The target was an AAA+ ATPase domain-containing protein from Peptostreptococcaceae.

Target sequence: MTYSMIKIGNKQNDKPKCIVIDRNVIIAGETGVGKTTYIKRLAENSENVLYITADEFIKDDVINLEKLKNDKISLVIVDDLYKVTDVNTFNDKVNKLNAEDIYVGLTCLEETHIKKFPVNNSYILKLNKSVDGFRSLVYIDGNNSERIKIQQA

Starting minibinder: HLSPAERRRLEQARFLREALEELRAAAPTHGTREDRRRLARAIERAFERMGMIEDYESRRFARAVFAAEGIEIVENELAGTASITFPD

Here is the predicted structure of the unmutated complex.
Amino acid sequence: MTYSMIKIGNKQNDKPKCIVIDRNVIIAGETGVGKTTYIKRLAENSENVLYITADEFIKDDVINLEKLKNDKISLVIVDDLYKVTDVNTFNDKVNKLNAEDIYVGLTCLEETHIKKFPVNNSYILKLNKSVDGFRSLVYIDGNNSERIKIQQA
Amino acid sequence: HLSPAERRRLEQARFLREALEELRAAAPTHGTREDRRRLARAIERAFERMGMIEDYESRRFARAVFAAEGIEIVENELAGTASITFPD
């Protein structure tokens, strides 16, 4: 049994913050906070993470479970989730991936905007506006939260 | 009395033993969702403790200790990824 981990940023003591990919991930951030830049870099820096747009994710010929498994993808981050109109088809695809221990990153402005998607028991990464030239996110796992330093754009 | 270097090695050995015990206690023998969550937290803590080990040889030793228990750790420092594999 194999568990994949990704580095989401650095703790306040400058040590890396890593999380186990064992559930879906909510990635929240207001327009202009650098959410797309952050998730693209996460995918570029992580061999087990795939970046994709919602339009591409929905197409039957783009997401192939066999190929994802062969490429050892553990997390598929779906950008522009607000464009999804057929939520049931989207959720069915996510559930099929979850059954094979492949999880999905769900992007939004605020986590409350995507309650119709498979968000139960998800990690939450909330990107903040830059403060004093520093970019950060808040990592939330149930009742636990932690401020994480992330790379500037 | 121990030298500063010897004290550091003893502290690191203690951290490794504690991490290994936590991993073994959390390993999913039942396969429940709660067991998986407990194991995920134990994995994250073990990597956090290993990240506190500054010395490359000590980190290599830590991986060997886990490997002796059938726990394989593969790290990609440049990509910022890791994987951990437990015996079946």
């Amino acid at each position: 049994m194999t568990y994949s981990m990704i580095k989401i940023g650095n703790k306040q003591n400058d040590k890396p913050k890593c999380i186990v990919i064992d559930r879906n991930v909510i990635i929240a951030g207001e327009t202009g906070v650098g959410k797309t830049t952050y998730i693209k870099r996460l995918a570029e820096n992580s061999e087990n993470v795939l970046y994709i747009t919602a339009d591409e994710f929905i197409k039957d010929d783009v997401i192939n479970l066999e190929k994802l498994k062969n490429d050892k993808i553990s997390l598929v981050i779906v950008d522009d989730l607000y464009k999804v109109t057929d939520v049931n088809t989207f959720n069915d695809k996510v559930n099929k991936l979850n059954a094979e221990d492949i999880y999905v990153g769900l992007t939004c402005l605020e986590e409350t905007h995507i309650k119709k998607f498979p968000v139960n028991n998800s990690y939450i990464l909330k990107l903040n506006k830059s403060v004093d030239g520093f970019r950060s996110l808040v990592y939330i796992d149930g009742n636990n939260s932690e401020r994480i330093k992330i790379q500037q754009a | 009395h121990l030298s500063p270097a010897e004290r550091r090695r003893l502290e690191q050995a203690r951290f490794l033993r504690e991490a290994l015990e936590e991993l073994r206690a959390a390993a999913p023998t039942h396969g429940t969702r709660e067991d998986r969550r407990r194991l995920a937290r134990a994995i994250e803590r073990a990597f956090e403790r290993m990240g506190m080990i500054e010395d490359y040889e000590s980190r290599r030793f830590a991986r060997a200790v886990f490997a002796a228990e059938g726990i394989e750790i593969v790290e990609n420092e440049l990509a910022g990824t890791a994987s951990i594999t437990f015996p079946d």

Nothing was measured in the laboratory; all structures and effects on binding were computed predictions.

The first mutant, p.Ala79Leu, altered a binder loop residue that grazed target Asn45, Ser46 and Glu47. The predicted outcome was a loss of affinity, and the parent sequence was kept. No reliable bound arrangement emerged, possibly because leucine was too bulky for this spot.

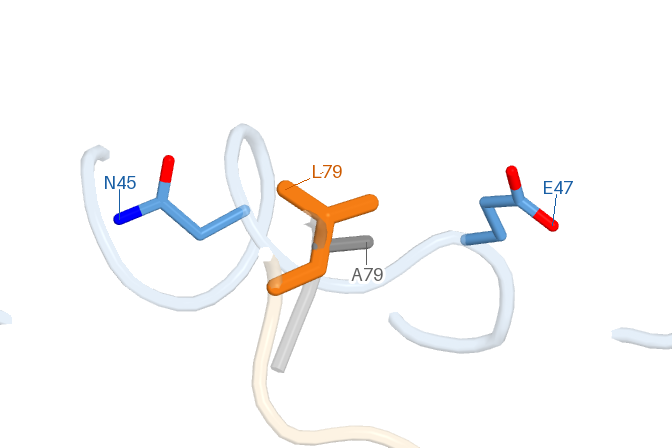
Binder p.Ala79Leu near target Asn45 and Glu47, with the old side chain gray, the new one orange and target residues blue. Only one of the repeated predictions is pictured each time, with dashes for its possible hydrogen bonds; the description keeps to bonds found in a majority of the models.

In p.Met52Leu + p.Phe66His, the replaced residues lay in binder helices 2 and 3, neither in steady contact with the target. Swapping in the pair gave a far stronger predicted binder, which became the parent sequence. The new residues made no steady contact either, but the binder shifted. Its Arg33 gained a salt bridge to target Asp101, its Arg37 hydrogen-bonded to the backbone of target Asp22, and its Ala40 replaced Leu39 and Ile43 against target Tyr3. Binder Pro28 left target Met1. The benefit was probably indirect and could not be assigned to either substitution.

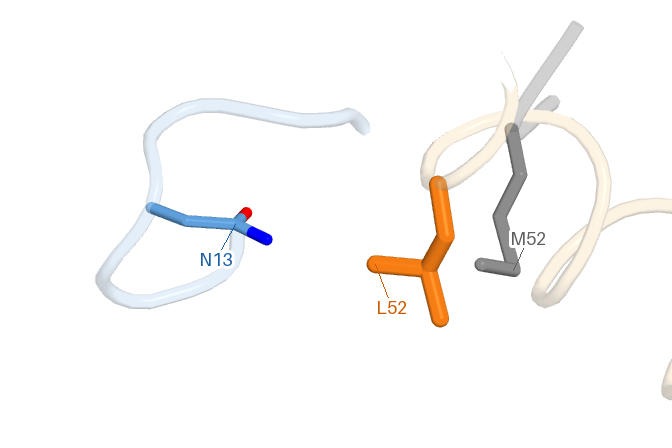
Binder p.Met52Leu near target Asn13, with the old binder superposed on the new pose.

Substitution p.Glu22Asp shortened an acidic side chain in binder helix 1 that had no lasting target partner. It was predicted to make a better binder and was carried forward. Aspartate found no partner either, so the contacts did not explain the gain.

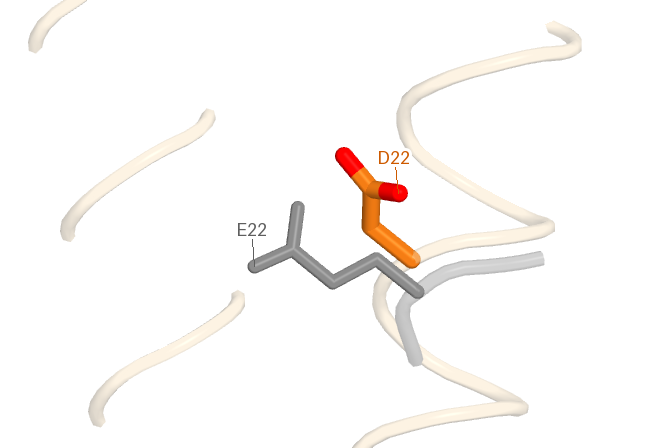
Binder p.Glu22Asp, with no target residue near enough to draw.

Mutant p.Arg37His + p.Glu44Tyr changed helix 2. Binder Arg37 had rested on target Tyr3 and hydrogen-bonded to target Tyr103 and the Asp22 backbone. Binder Glu44 had lain against target Ile19 and Val20, hydrogen-bonding to the latter's backbone. Judged against the parent sequence, the mutant's predicted hold was far looser, with no dependable placement. The rings probably could not reproduce the bonds of the flexible, charged side chains, though their separate effects were unknown.

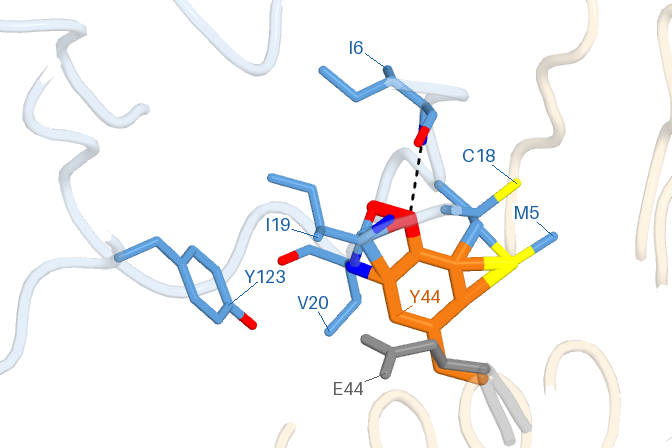
Binder p.Glu44Tyr among target residues including Ile19, Val20 and Tyr123.

Next came p.Arg36Tyr + p.Ala82Val. Binder Arg36, in helix 2, had leaned on target Met1, while binder Ala82, in strand 2, had touched target Met5 and paired with its backbone. The computed verdict was strongly destabilizing for binding. The complex became uncertain, and either the aromatic ring or the branched valine might have been responsible.

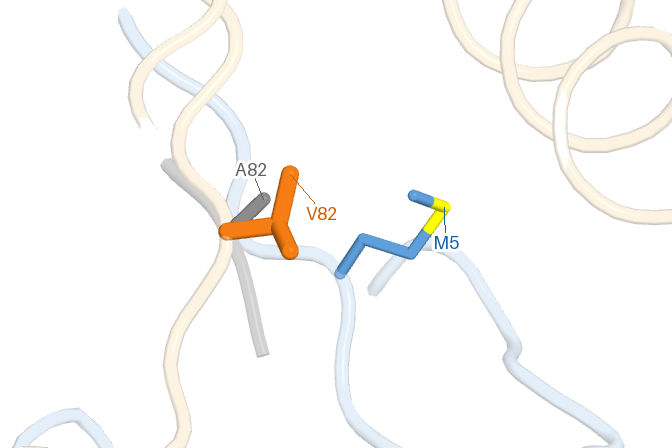
Binder p.Ala82Val beside target Met5.

Mutant p.Glu48Ser + p.Ala82Val combined the same strand substitution with one in helix 2, where binder Glu48 had formed salt bridges to target Lys11 and Lys17, close to the like-charged target Glu146. With both introduced, the prediction was impaired binding. Binder Ser48 made only a backbone hydrogen bond with target Lys11, while binder Val82 kept both interactions with target Met5. Backbone pairing was lost between binder Gly80 and target Lys7 and gained between binder Ala79 and target Glu47. The missing salt bridges were a plausible cost, though valine may have contributed.

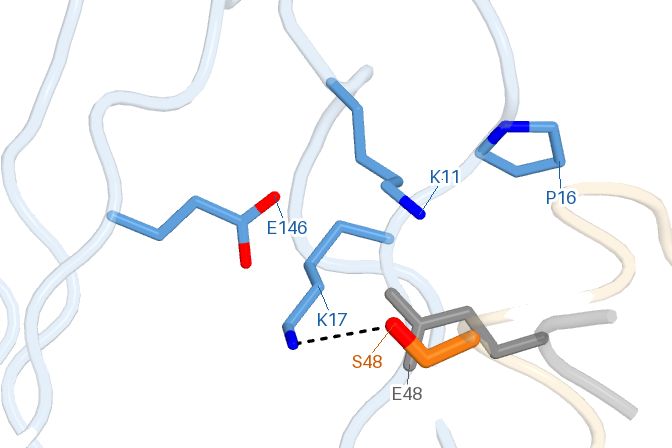
Binder p.Glu48Ser with target Lys11, Pro16, Lys17 and Glu146.

Substitution p.Ile84Glu replaced a strand 2 residue whose backbone paired with target Tyr3. The predicted outcome was a large loss of affinity. The binder could not be placed reliably, perhaps because a carboxylate was costly to bury near the nonpolar surfaces of target Tyr3 and Val20.

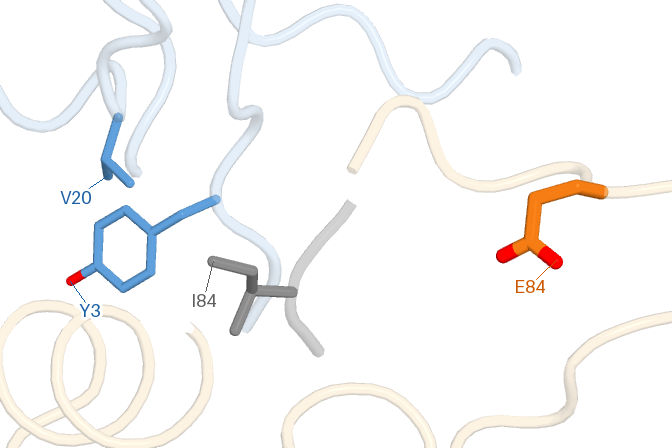
Binder p.Ile84Glu superposed on the earlier pose, with target Tyr3 and Val20.

Mutant p.Ala82Leu enlarged the strand residue lying against target Met5. With leucine swapped in, the design ended up a far weaker predicted binder. No clear binding mode remained, suggesting that the larger side chain crowded the methionine and kept the backbones from pairing.

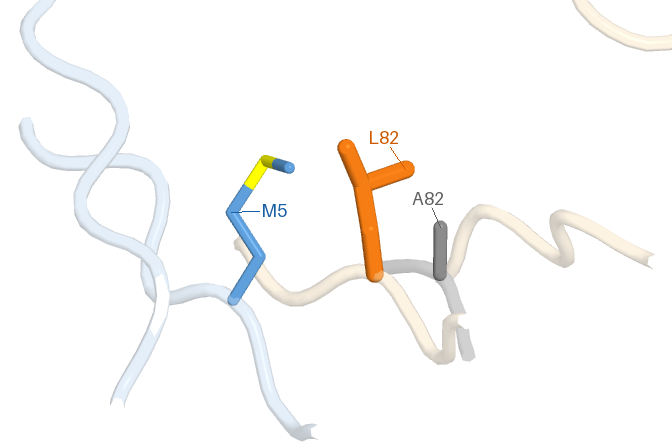
Binder p.Ala82Leu beside target Met5.

Substitution p.Arg36Tyr was then made alone, replacing the arginine that leaned on target Met1. It was predicted to make a much worse binder, with no settled position on the target. Tyrosine was thus enough to account for the earlier double mutant's result, possibly because a rigid, neutral ring fitted poorly where a flexible cation had been.

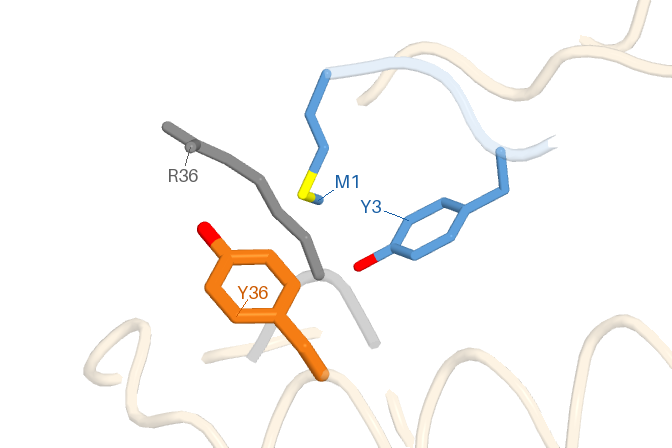
Binder p.Arg36Tyr with target Met1 and Tyr3.

Mutant p.Phe86Tyr added a hydroxyl to a strand 2 residue that lay against target Tyr3 and paired with the backbone of target Met1. Relative to the parent sequence, its modelled hold was far looser. No trustworthy complex was obtained; the ring's surroundings may have offered neither room nor a partner for a hydroxyl.

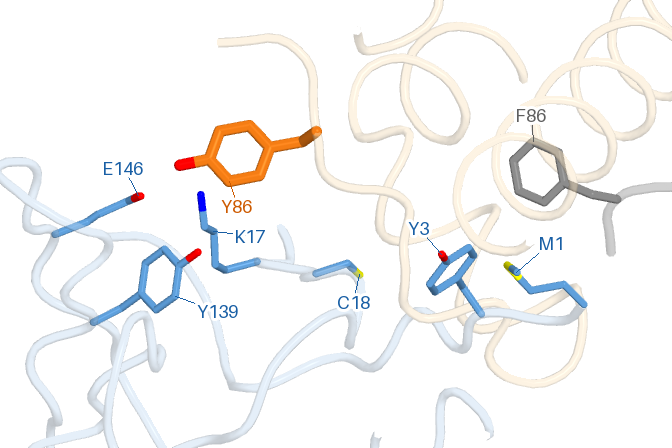
Binder p.Phe86Tyr overlaid on the earlier pose, with target Met1, Tyr3, Lys17, Cys18, Tyr139 and Glu146.

Substitution p.Ala82Glu placed an acid where alanine had touched target Met5. The predicted verdict was heavily destabilizing for binding, and the binder's placement became uncertain. As with leucine, excess length was a likely problem, here compounded by charge beside a nonpolar side chain.

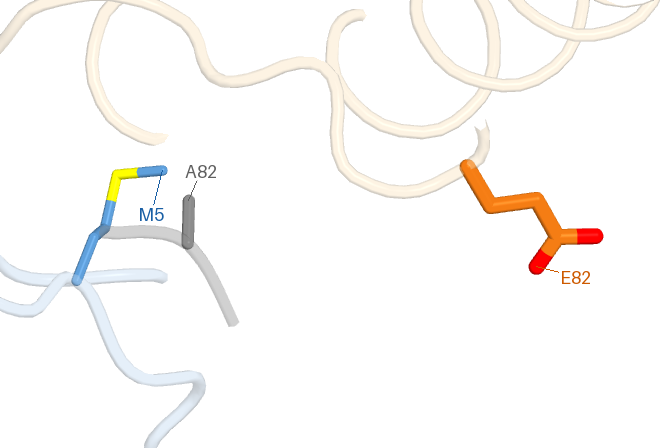
Binder p.Ala82Glu overlaid on the earlier pose, beside target Met5.

Mutant p.Asp88Phe changed the binder's C-terminal residue, which had no persistent target contact in the parent sequence. Introducing it was predicted to impair binding severely, leaving no well-defined complex. The contacts offered no explanation, although an exposed chain end generally suits a charged residue better than an aromatic one.

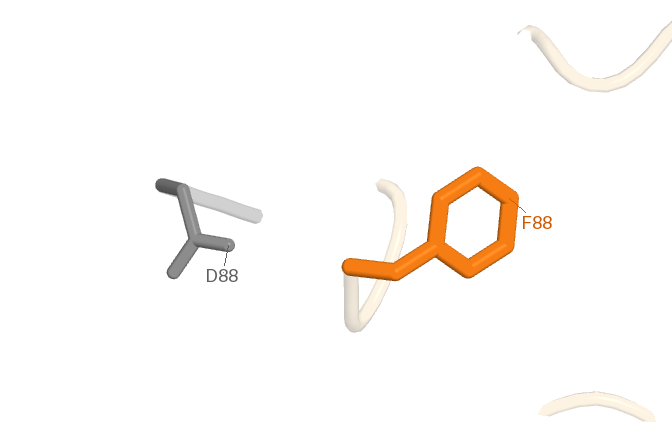
Binder p.Asp88Phe superposed on the earlier pose, with no target residue near enough to draw.

In p.Leu52Phe + p.Ala79Ile, both binder positions were peripheral: Leu52 had brushed target Asn13, and Ala79 target Asn45. The predicted outcome was a large loss of affinity, without a reliable bound structure. Added bulk at position 79 would fit the earlier leucine result, but phenylalanine could also have been responsible.

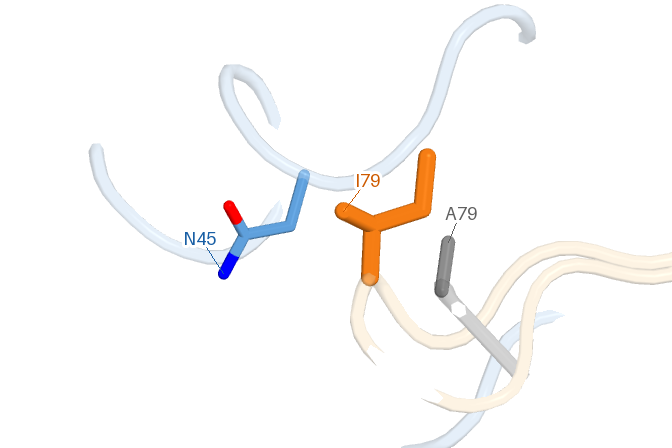
Binder p.Ala79Ile beside target Asn45.

Substitution p.Phe86Leu removed the binder ring that lay against target Tyr3 while keeping the position nonpolar. The swap left a far weaker predicted binder whose placement was unresolved. Together with the tyrosine result, this suggested that the site needed phenylalanine's particular shape as well as its hydrophobicity.

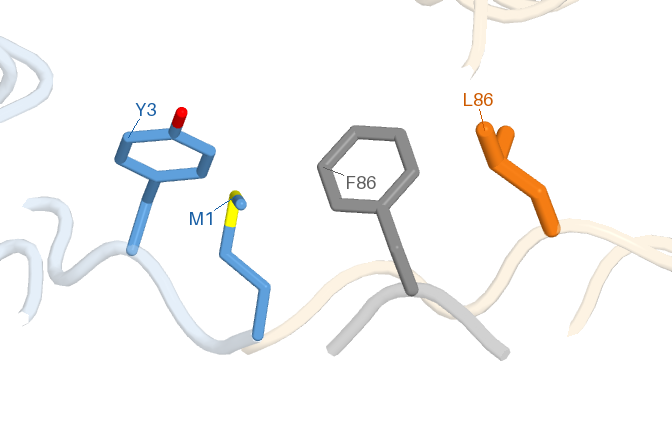
Binder p.Phe86Leu overlaid on the earlier pose, with target Met1 and Tyr3.

Mutant p.Ala40Leu enlarged a helix 2 residue that touched target Tyr3. It was predicted to be a better binder and became the parent sequence. Leucine reached both target Tyr3 and Val20, probably filling nonpolar space that alanine had left open. Binder Arg36 gained packing and a hydrogen bond with target Tyr3, and binder Arg33 bonded to the backbone of target Ala99. In exchange, binder Arg37, Glu44 and Gly80 lost contacts with target Tyr3, Ile19 and Lys7, respectively.

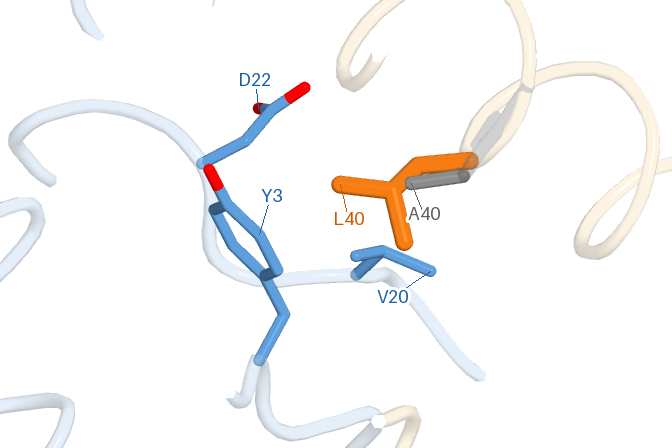
Binder p.Ala40Leu with target Tyr3, Val20 and Asp22.

Next was p.Leu52Ala + p.Ile84Met. Binder Leu52 had skimmed target Asn13, while binder Ile84 had paired with the backbone of target Tyr3 and rested against target Met5. Judged against the new parent sequence, the predicted hold was far looser, with no convincing bound arrangement. Losing a strand-favoring, beta-branched residue may have mattered, but neither substitution was tested alone.

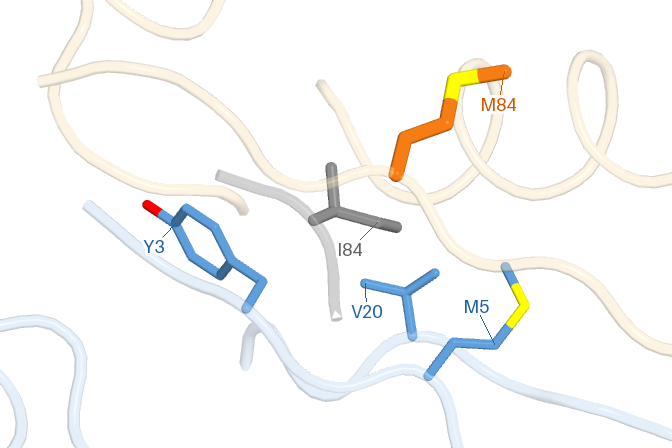
Binder p.Ile84Met superposed on the earlier pose, with target Tyr3, Met5 and Val20.

Substitution p.Ala25Arg changed a helix 1 residue with no steady target partner. The computed verdict was strongly destabilizing for binding. The arginine lay near target Lys11, while binder Arg36 left target Met1 and binder Arg37 lost its hydrogen bond to target Tyr103. Repulsion between the positive charges was a likely cause.

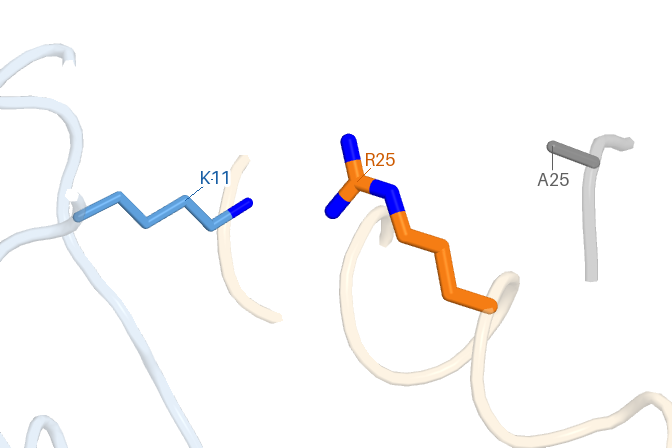
Binder p.Ala25Arg near target Lys11, with the old binder superposed on the new pose.

The best design overall carried p.Glu22Asp + p.Ala40Leu + p.Met52Leu + p.Phe66His and was predicted to bind far better than the starting minibinder.

Final sequence: HLSPAERRRLEQARFLREALEDLRAAAPTHGTREDRRRLLRAIERAFERMGLIEDYESRRFARAVHAAEGIEIVENELAGTASITFPD

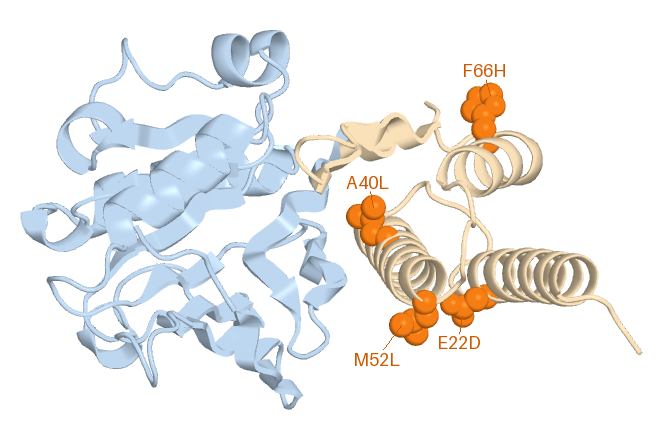
The final complex, with the target pale blue, the binder pale orange and side chains that differ from the start as orange spheres.

The predictions favored a binder strand pairing through positions 82, 84 and 86 with the backbones of target Met5, Tyr3 and Met1. The preferred side chains were small alanine at 82, branched, nonpolar isoleucine at 84 and phenylalanine at 86. On helix 2, they favored the larger, nonpolar Leu40 over target Tyr3 and Val20, surrounded by charged residues. Binder Arg33 and Arg36 bridged to target Asp101, binder Arg37 and Arg41 engaged target Asp22, binder Glu44 lay against target Val20, and binder Glu48 bridged to target Lys17. Outside the main contacts, binder Asp22 and the Leu52 and His66 pair were favored for reasons that remained unclear.

The predictions argued against long side chains at binder position 82, added bulk at 79, an acid at 84, tyrosine or leucine at 86, aromatic rings at 36 or 88, and a positive charge at 25 near target Lys11.